Interviewer: How does a small helical binder grip a site where strands, loops and helices mix positive, negative and uncharged side chains? That is the problem posed by our target, a DUF4365 domain-containing protein from Micromonosporaceae.

The target is: MHKNVHQGLHGEGFIHALACAGGFITARATLDVDGVDLQIAFPGPRGTVRSPKIEVQVKSASSPSIRDGVLFHRLSAIHHNHLAGPGFQVPRFLAVVIVPQETADYAVCTDEHMRLSTAAYWRSLADQELRPVGEGHPESVTVEVPLRNLLTVRAIRCLLEGDLEGAAR

The starting minibinder is: HHNLSKRRILAAEYFEKMKKLKDAILDKELSPEEAQKIFEEIMKEFKQALKENGIDDEEYIEDKYEDAADDVEFWIDLGKELNQ

In silico complex, binder last:
Amino acid sequence: MHKNVHQGLHGEGFIHALACAGGFITARATLDVDGVDLQIAFPGPRGTVRSPKIEVQVKSASSPSIRDGVLFHRLSAIHHNHLAGPGFQVPRFLAVVIVPQETADYAVCTDEHMRLSTAAYWRSLADQELRPVGEGHPESVTVEVPLRNLLTVRAIRCLLEGDLEGAAR
Amino acid sequence: HHNLSKRRILAAEYFEKMKKLKDAILDKELSPEEAQKIFEEIMKEFKQALKENGIDDEEYIEDKYEDAADDVEFWIDLGKELNQ
């Protein structure tokens, strides 16, 4: 398996396992033409939302750039625009999964637990403007992901409820 | 798997050198020219070490070079932004 494919599968599996552990319903798009990797749903109503769903684009990073509590991740302008701005029927989020350099370190299993390495962080781009795409424009955008946005079961629940402040730690 | 063990050891050494290069670039301890030169030296050393241990996989080395070259450019740009 090519390294980039393997790394991507592990990142998606990490988010899927986390969502399953929280008791959320997950789905992958059969035809992914919109750049969204996972849809996560809460079964039933929650507060004022009767069937809450979020959509997540999953990216993996083996060499994360972290300074002053912020993860800096390069995202293509096209993928940025799949998440940016208002008007989505289902709220969208970026998830960046930090993964080990060596594939042998992705999962460590003992009689007590399975450790999936290493951690995921989320960001909303709803407040971002669309970036122009094509000739004469940068192909990528640097996205800042605060490390306080650790993706946990509690965080996913908050995002499903539209409580972005509560999703942060 | 004799070659797998050697490759893992050599890869770990390569990744450690690249991590130190990343930190030096992000802290602006290196000019862009110095960063590129050190990157090329690291890659040359890695390729040579693999060949000396009977691991001659040009596709693997080319993939590592291309990924790392893109990362170095990103780190240089990011280092300038962080130290404004």

Designer: It has to match that chemistry patch by patch. However plausible they seem, the structures and binding effects here are predictions, not measurements.

Interviewer: The first step is D27→Y/D67→R. These binder aspartates form salt bridges with target R67 and K3, respectively. Gain, loss, or wash?

Designer: A predicted loss, so the starting design remains the current lead. No reliable binding arrangement emerges. Removing acids beside positive target residues probably hurts, though neither replacement can be singled out.

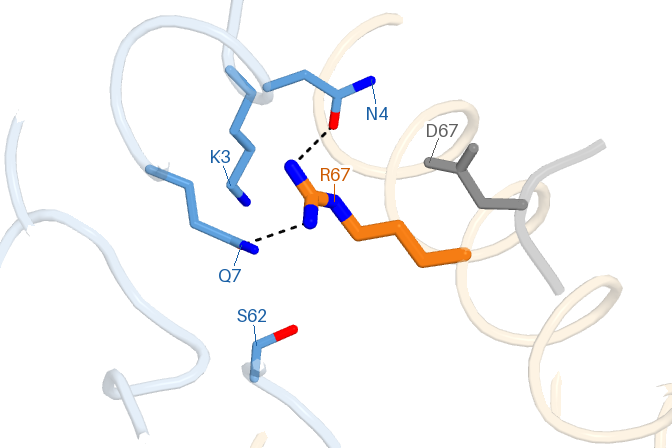
D67→R is shown with the old side chain gray, the new one orange, and target K3, N4, Q7 and S62 blue. Dashes in these pictures mark polar contacts in a single prediction; the text counts only contacts that most of the models share.

Interviewer: Binder K22 hydrogen-bonds to the backbone of target P64, while D63 has no lasting contact. Would K22→Q/D63→E bind weaker or stronger?

Designer: Much stronger, by prediction, and it becomes the current lead. Q22 keeps that bond and adds one to target S65, while E63 bonds to the backbone of target K3. An amide that both donates and accepts hydrogen bonds may help, as may glutamate's longer reach.

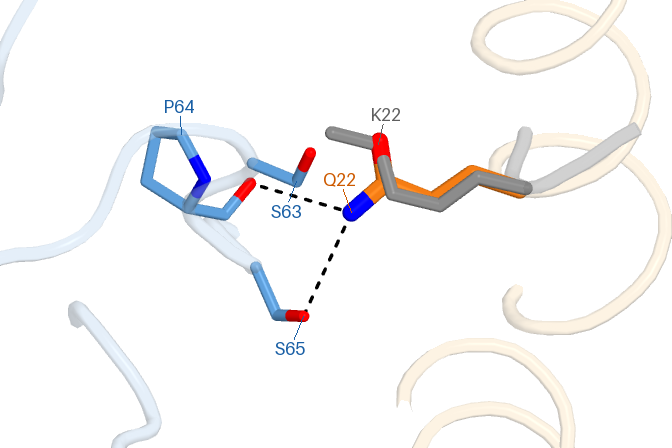
K22→Q is shown beside target S63, P64 and S65.

Interviewer: Binder K44 has no regular target partner, and E81 grazes target T142. Is the binder improved by K44→A/E81→K?

Designer: It appears not; predicted binding worsens sharply. The variant cannot be placed with confidence, and this step alone cannot separate the replacements.

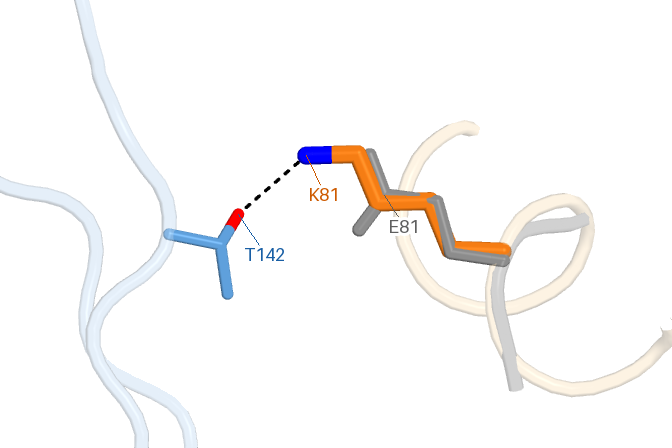
E81→K is shown beside target T142.

Interviewer: Will E81→K alone, at that glancing contact, let the binder engage more strongly?

Designer: No, far less strongly in the prediction, again without a dependable pose. The charge reversal is damaging by itself. Perhaps lysine is unwelcome near the target's basic residues, but the light contact doesn't explain it.

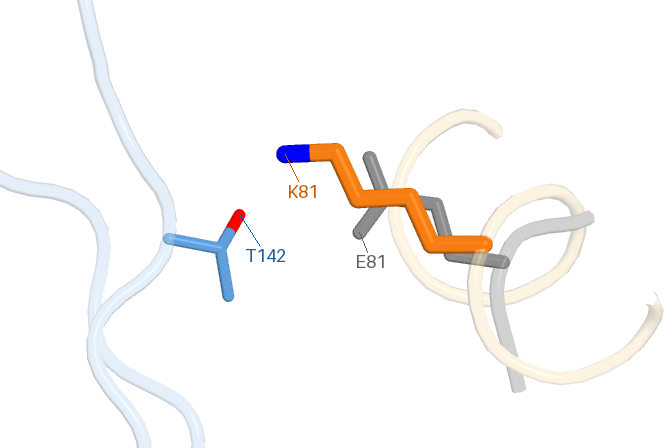
E81→K is laid onto the earlier design's pose beside target T142.

Interviewer: Binder D23 forms a salt bridge with target R67. Good or bad for binding: D23→Q?

Designer: Bad, as modelled. Q23 only brushes the arginine, and a new hydrogen bond from binder D71 to target S63 apparently cannot make up for the missing charge.

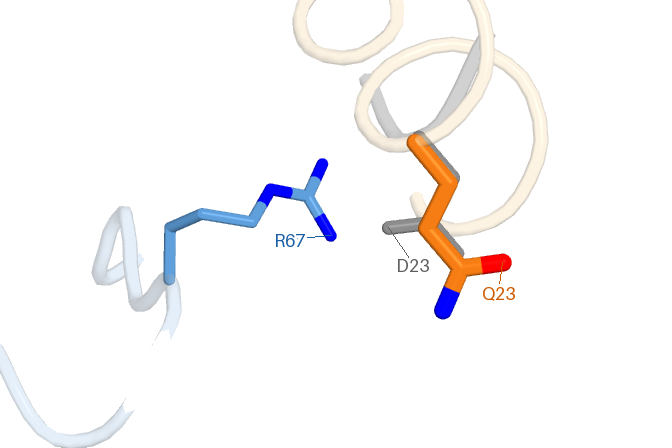
D23→Q is shown beside target R67.

Interviewer: Next is R8→N/Q22→M/L26→Y. In the current lead, R8 skims target A104, Q22 bonds to target P64 and S65, and L26 rests against target S65 and R67. Gain, loss, or wash?

Designer: A large predicted loss, with no trustworthy pose. Methionine cannot reproduce the amide's hydrogen bonds, and tyrosine may crowd the strand, but any of these replacements could contribute.

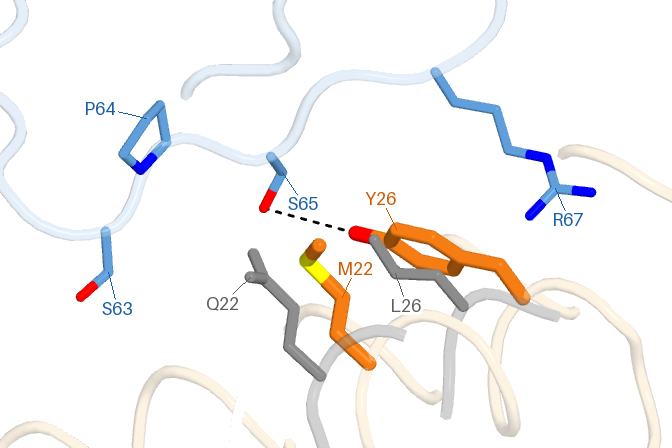
Q22→M/L26→Y is shown with target S63, P64, S65 and R67.

Interviewer: Binder F15 lies against target Q101, while E52 and K80 lack steady contacts. Would F15→Y/E52→A/K80→I bind weaker or stronger?

Designer: Stronger is the expectation, and all three carry forward. Y15 lies against target Q101 and E102 and hydrogen-bonds to the latter, while A52 and I80 stay unengaged. The added hydroxyl is a plausible explanation, although it isn't tested alone.

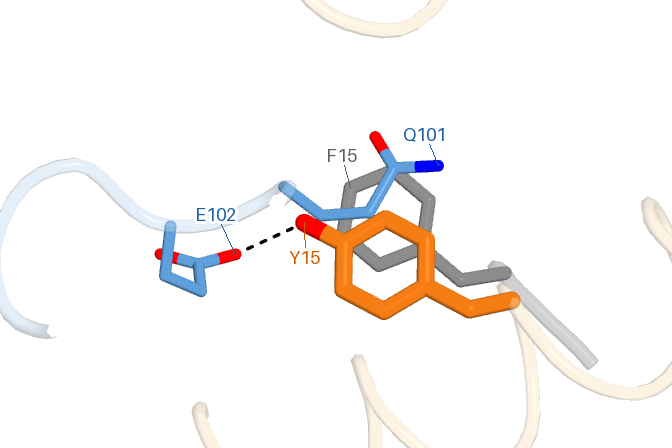
F15→Y is shown beside target Q101 and E102.

Interviewer: Binder D23 pairs with target R67, and E73 has no stable partner. Does D23→E/E73→D improve the binder?

Designer: It appears not; predicted binding hardly changes, so the current lead stays. E23 keeps the salt bridge and D73 gains nothing. Charge seems to matter more than length at position 23.

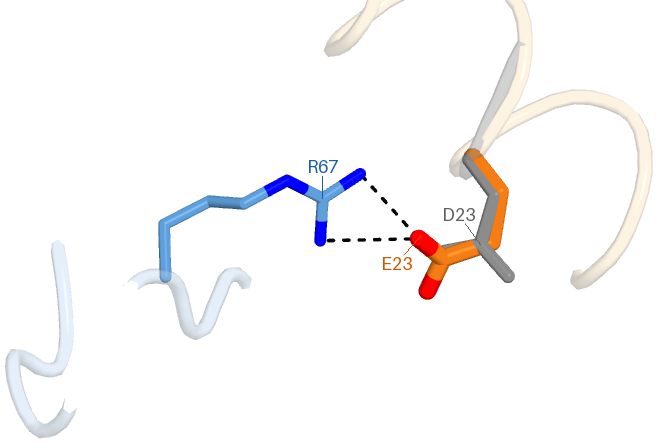
D23→E is shown beside target R67.

Interviewer: Binder Q22 bonds to target P64 and S65, while K28 and A52 hold nothing steadily. Will Q22→K/K28→L/A52→E engage the target more strongly?

Designer: No, much less strongly, as computed. K22 keeps the backbone bond but loses the serine, and L28 and E52 find no partners. Binder E63 settles against target K3 without rescuing the variant. This fits a preference for glutamine at 22, without isolating it.

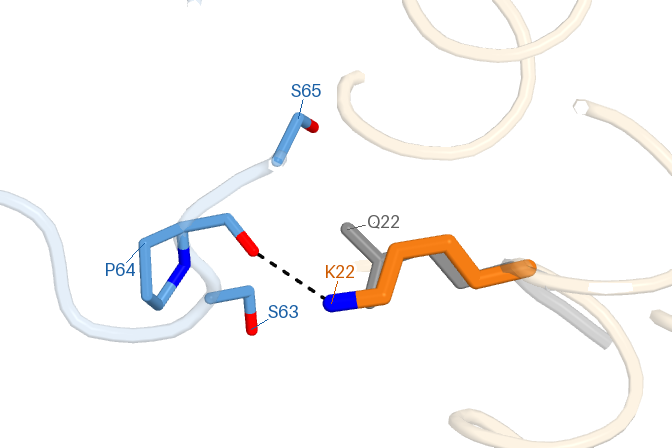
Q22→K is shown beside target S63, P64 and S65.

Interviewer: Binder D23 and D27 both pair with target R67, and E63 lightly touches target K3. Good or bad: D23→P/D27→Y/E63→D?

Designer: Bad for predicted binding. P23 and D63 lose contact, while Y27 leans on target R67 and hydrogen-bonds to target D68. Other contacts shift too, with binder Q22 trading target S65 for the backbone of I66. The new contacts probably cannot replace the salt bridges, and proline may distort the first helix.

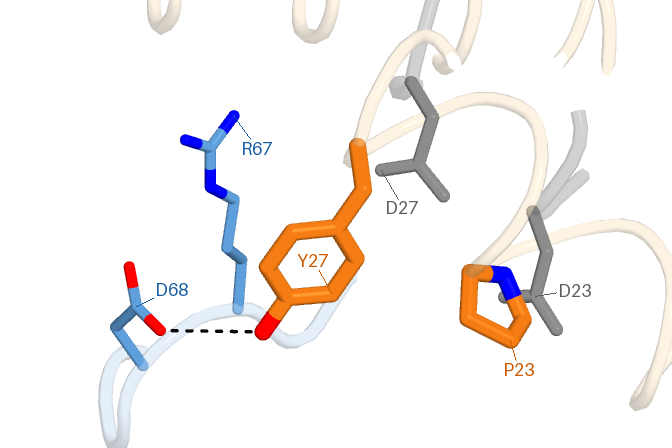
D23→P/D27→Y is shown with target R67 and D68.

Interviewer: E81 still only grazes target T142 in the current lead. A quick check on E81→K here: gain, loss, or wash?

Designer: Another large predicted loss, with no convincing placement. The intervening replacements don't make lysine tolerable.

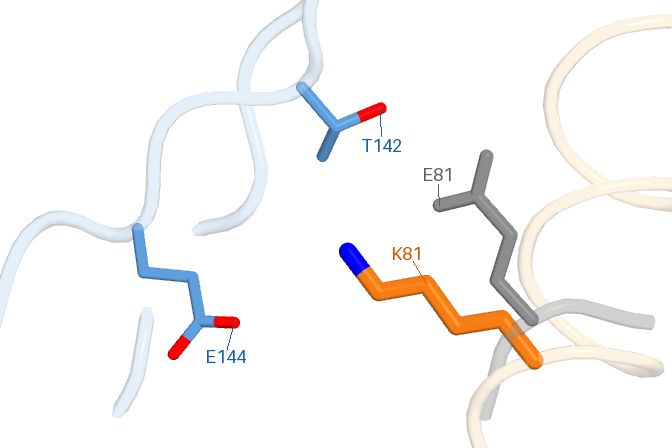
E81→K is shown beside target T142 and E144.

Interviewer: Binder R8 now forms a salt bridge with target D105, as D23 does with target R67. Would R8→M/D23→P bind weaker or stronger?

Designer: Far weaker, the prediction says. M8 rests on target A104, P23 has no lasting contact, and binder F74 leaves target H73. Lost charge pairs and a proline within a helix could each contribute.

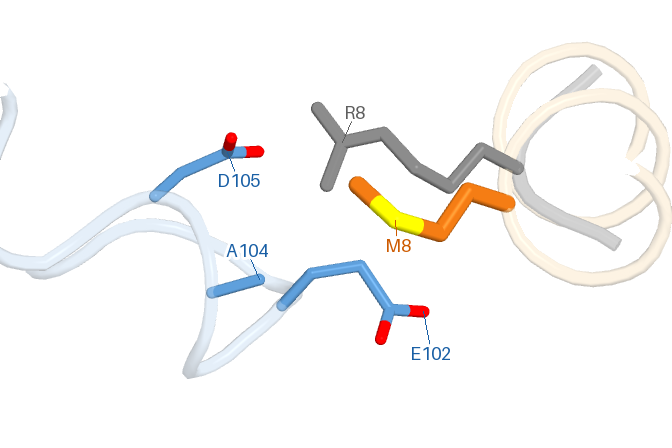
R8→M is shown beside target E102, A104 and D105.

Interviewer: Binder K44 still has no regular target partner. Is the binder improved by K44→A alone?

Designer: It appears not; computed binding is about equal, and the replacement isn't kept. Alanine is just as unengaged, which supports blaming E81→K for the earlier paired loss.

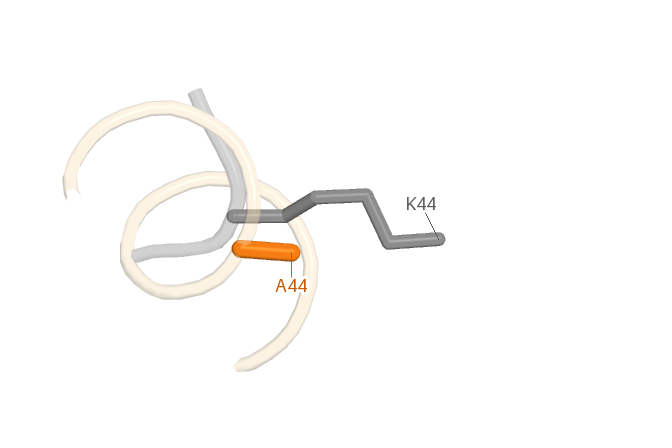
K44→A is shown with no target residue close enough to draw.

Interviewer: Binder D23 pairs with target R67, and Y60 brushes target E102. Will D23→Q/Y60→I engage more strongly?

Designer: No, less strongly, as modelled. Q23 scarcely reaches the arginine, I60 loses contact, and binder F74 slips off target H73. Neutralizing position 23 already hurts alone, so the effect of I60 is unclear.

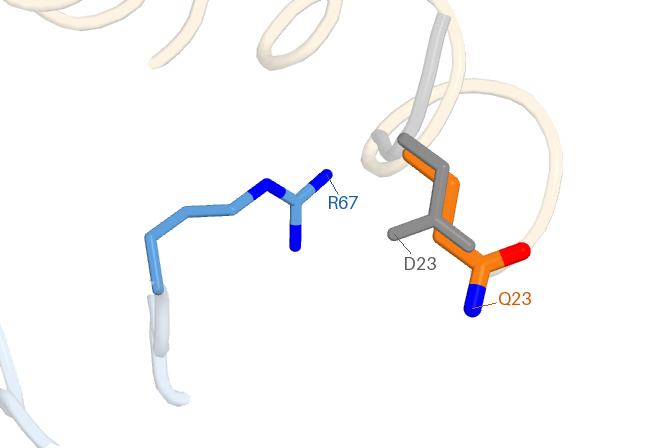
D23→Q is shown next to target R67.

Interviewer: Binder A12 makes no consistent contact. Good or bad for binding: A12→E?

Designer: Good, by prediction, and this becomes the current lead. The new contacts don't explain why: E12 sits near target D105 and binder K19 near target R67, both like-charge pairings that would ordinarily repel.

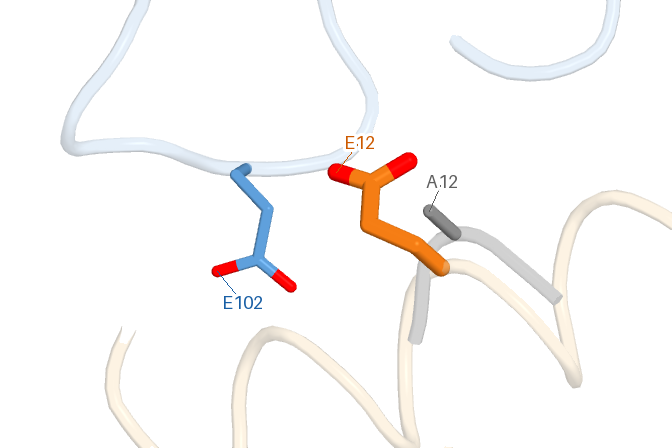
A12→E is shown beside target E102.

Interviewer: Binder E63 now lies against target K3 and hydrogen-bonds to its backbone. Is E63→L a gain, loss, or wash?

Designer: A predicted wash, so E63 stays. L63 merely skims target H2, suggesting that the glutamate's contacts are dispensable.

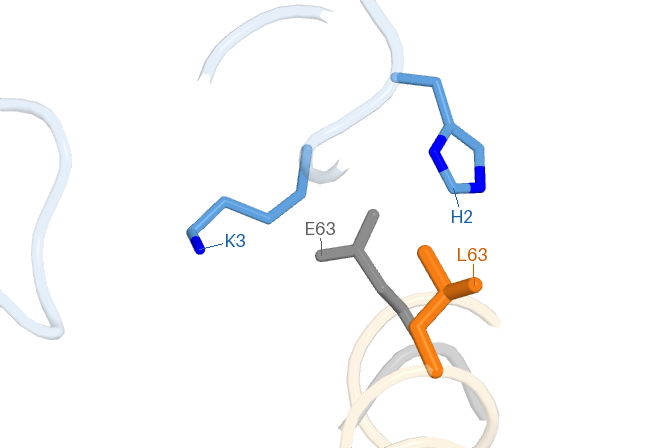
E63→L is shown beside target H2 and K3.

Interviewer: Which design comes out best overall?

Designer: The one carrying A12→E/F15→Y/K22→Q/E52→A/D63→E/K80→I. It is predicted to bind far better than the start, with a confidently modelled interface.

Its sequence is: HHNLSKRRILAEEYYEKMKKLQDAILDKELSPEEAQKIFEEIMKEFKQALKANGIDDEEYIEEKYEDAADDVEFWIDLGIELNQ

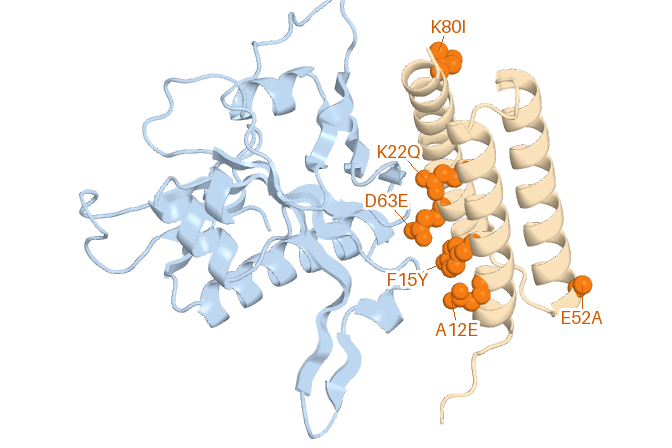
The whole complex is shown with the target pale blue, the binder pale orange, and side chains that differ from the start as orange spheres.

Interviewer: So what does this target want from a binder?

Designer: The predictions favor an interface built on the first and third helices. On the first, they favor acids at 23 and 27 facing target R67, with L26 packed alongside; aspartate or glutamate serves at 23. Glutamine at 22 appears to suit the target's backbone and serine around S63 to S65, and tyrosine at 15 appears to suit target Q101 and E102, though both arrive with other replacements. Binder R7 and R8 pair with target E102 and D105.

On the third helix, hydrophobic F74 covers target H73, R74 and T142, while L78 and L82 cover target F72, although no step tests alternatives. The predictions also favor glutamate at binder positions 12 and 81, for reasons the contacts leave open, and tolerate alanine at 44 and leucine at 63. They argue against lysine at 81, against removing the charge at 23, and against combinations that give up Q22 or put proline in the first helix.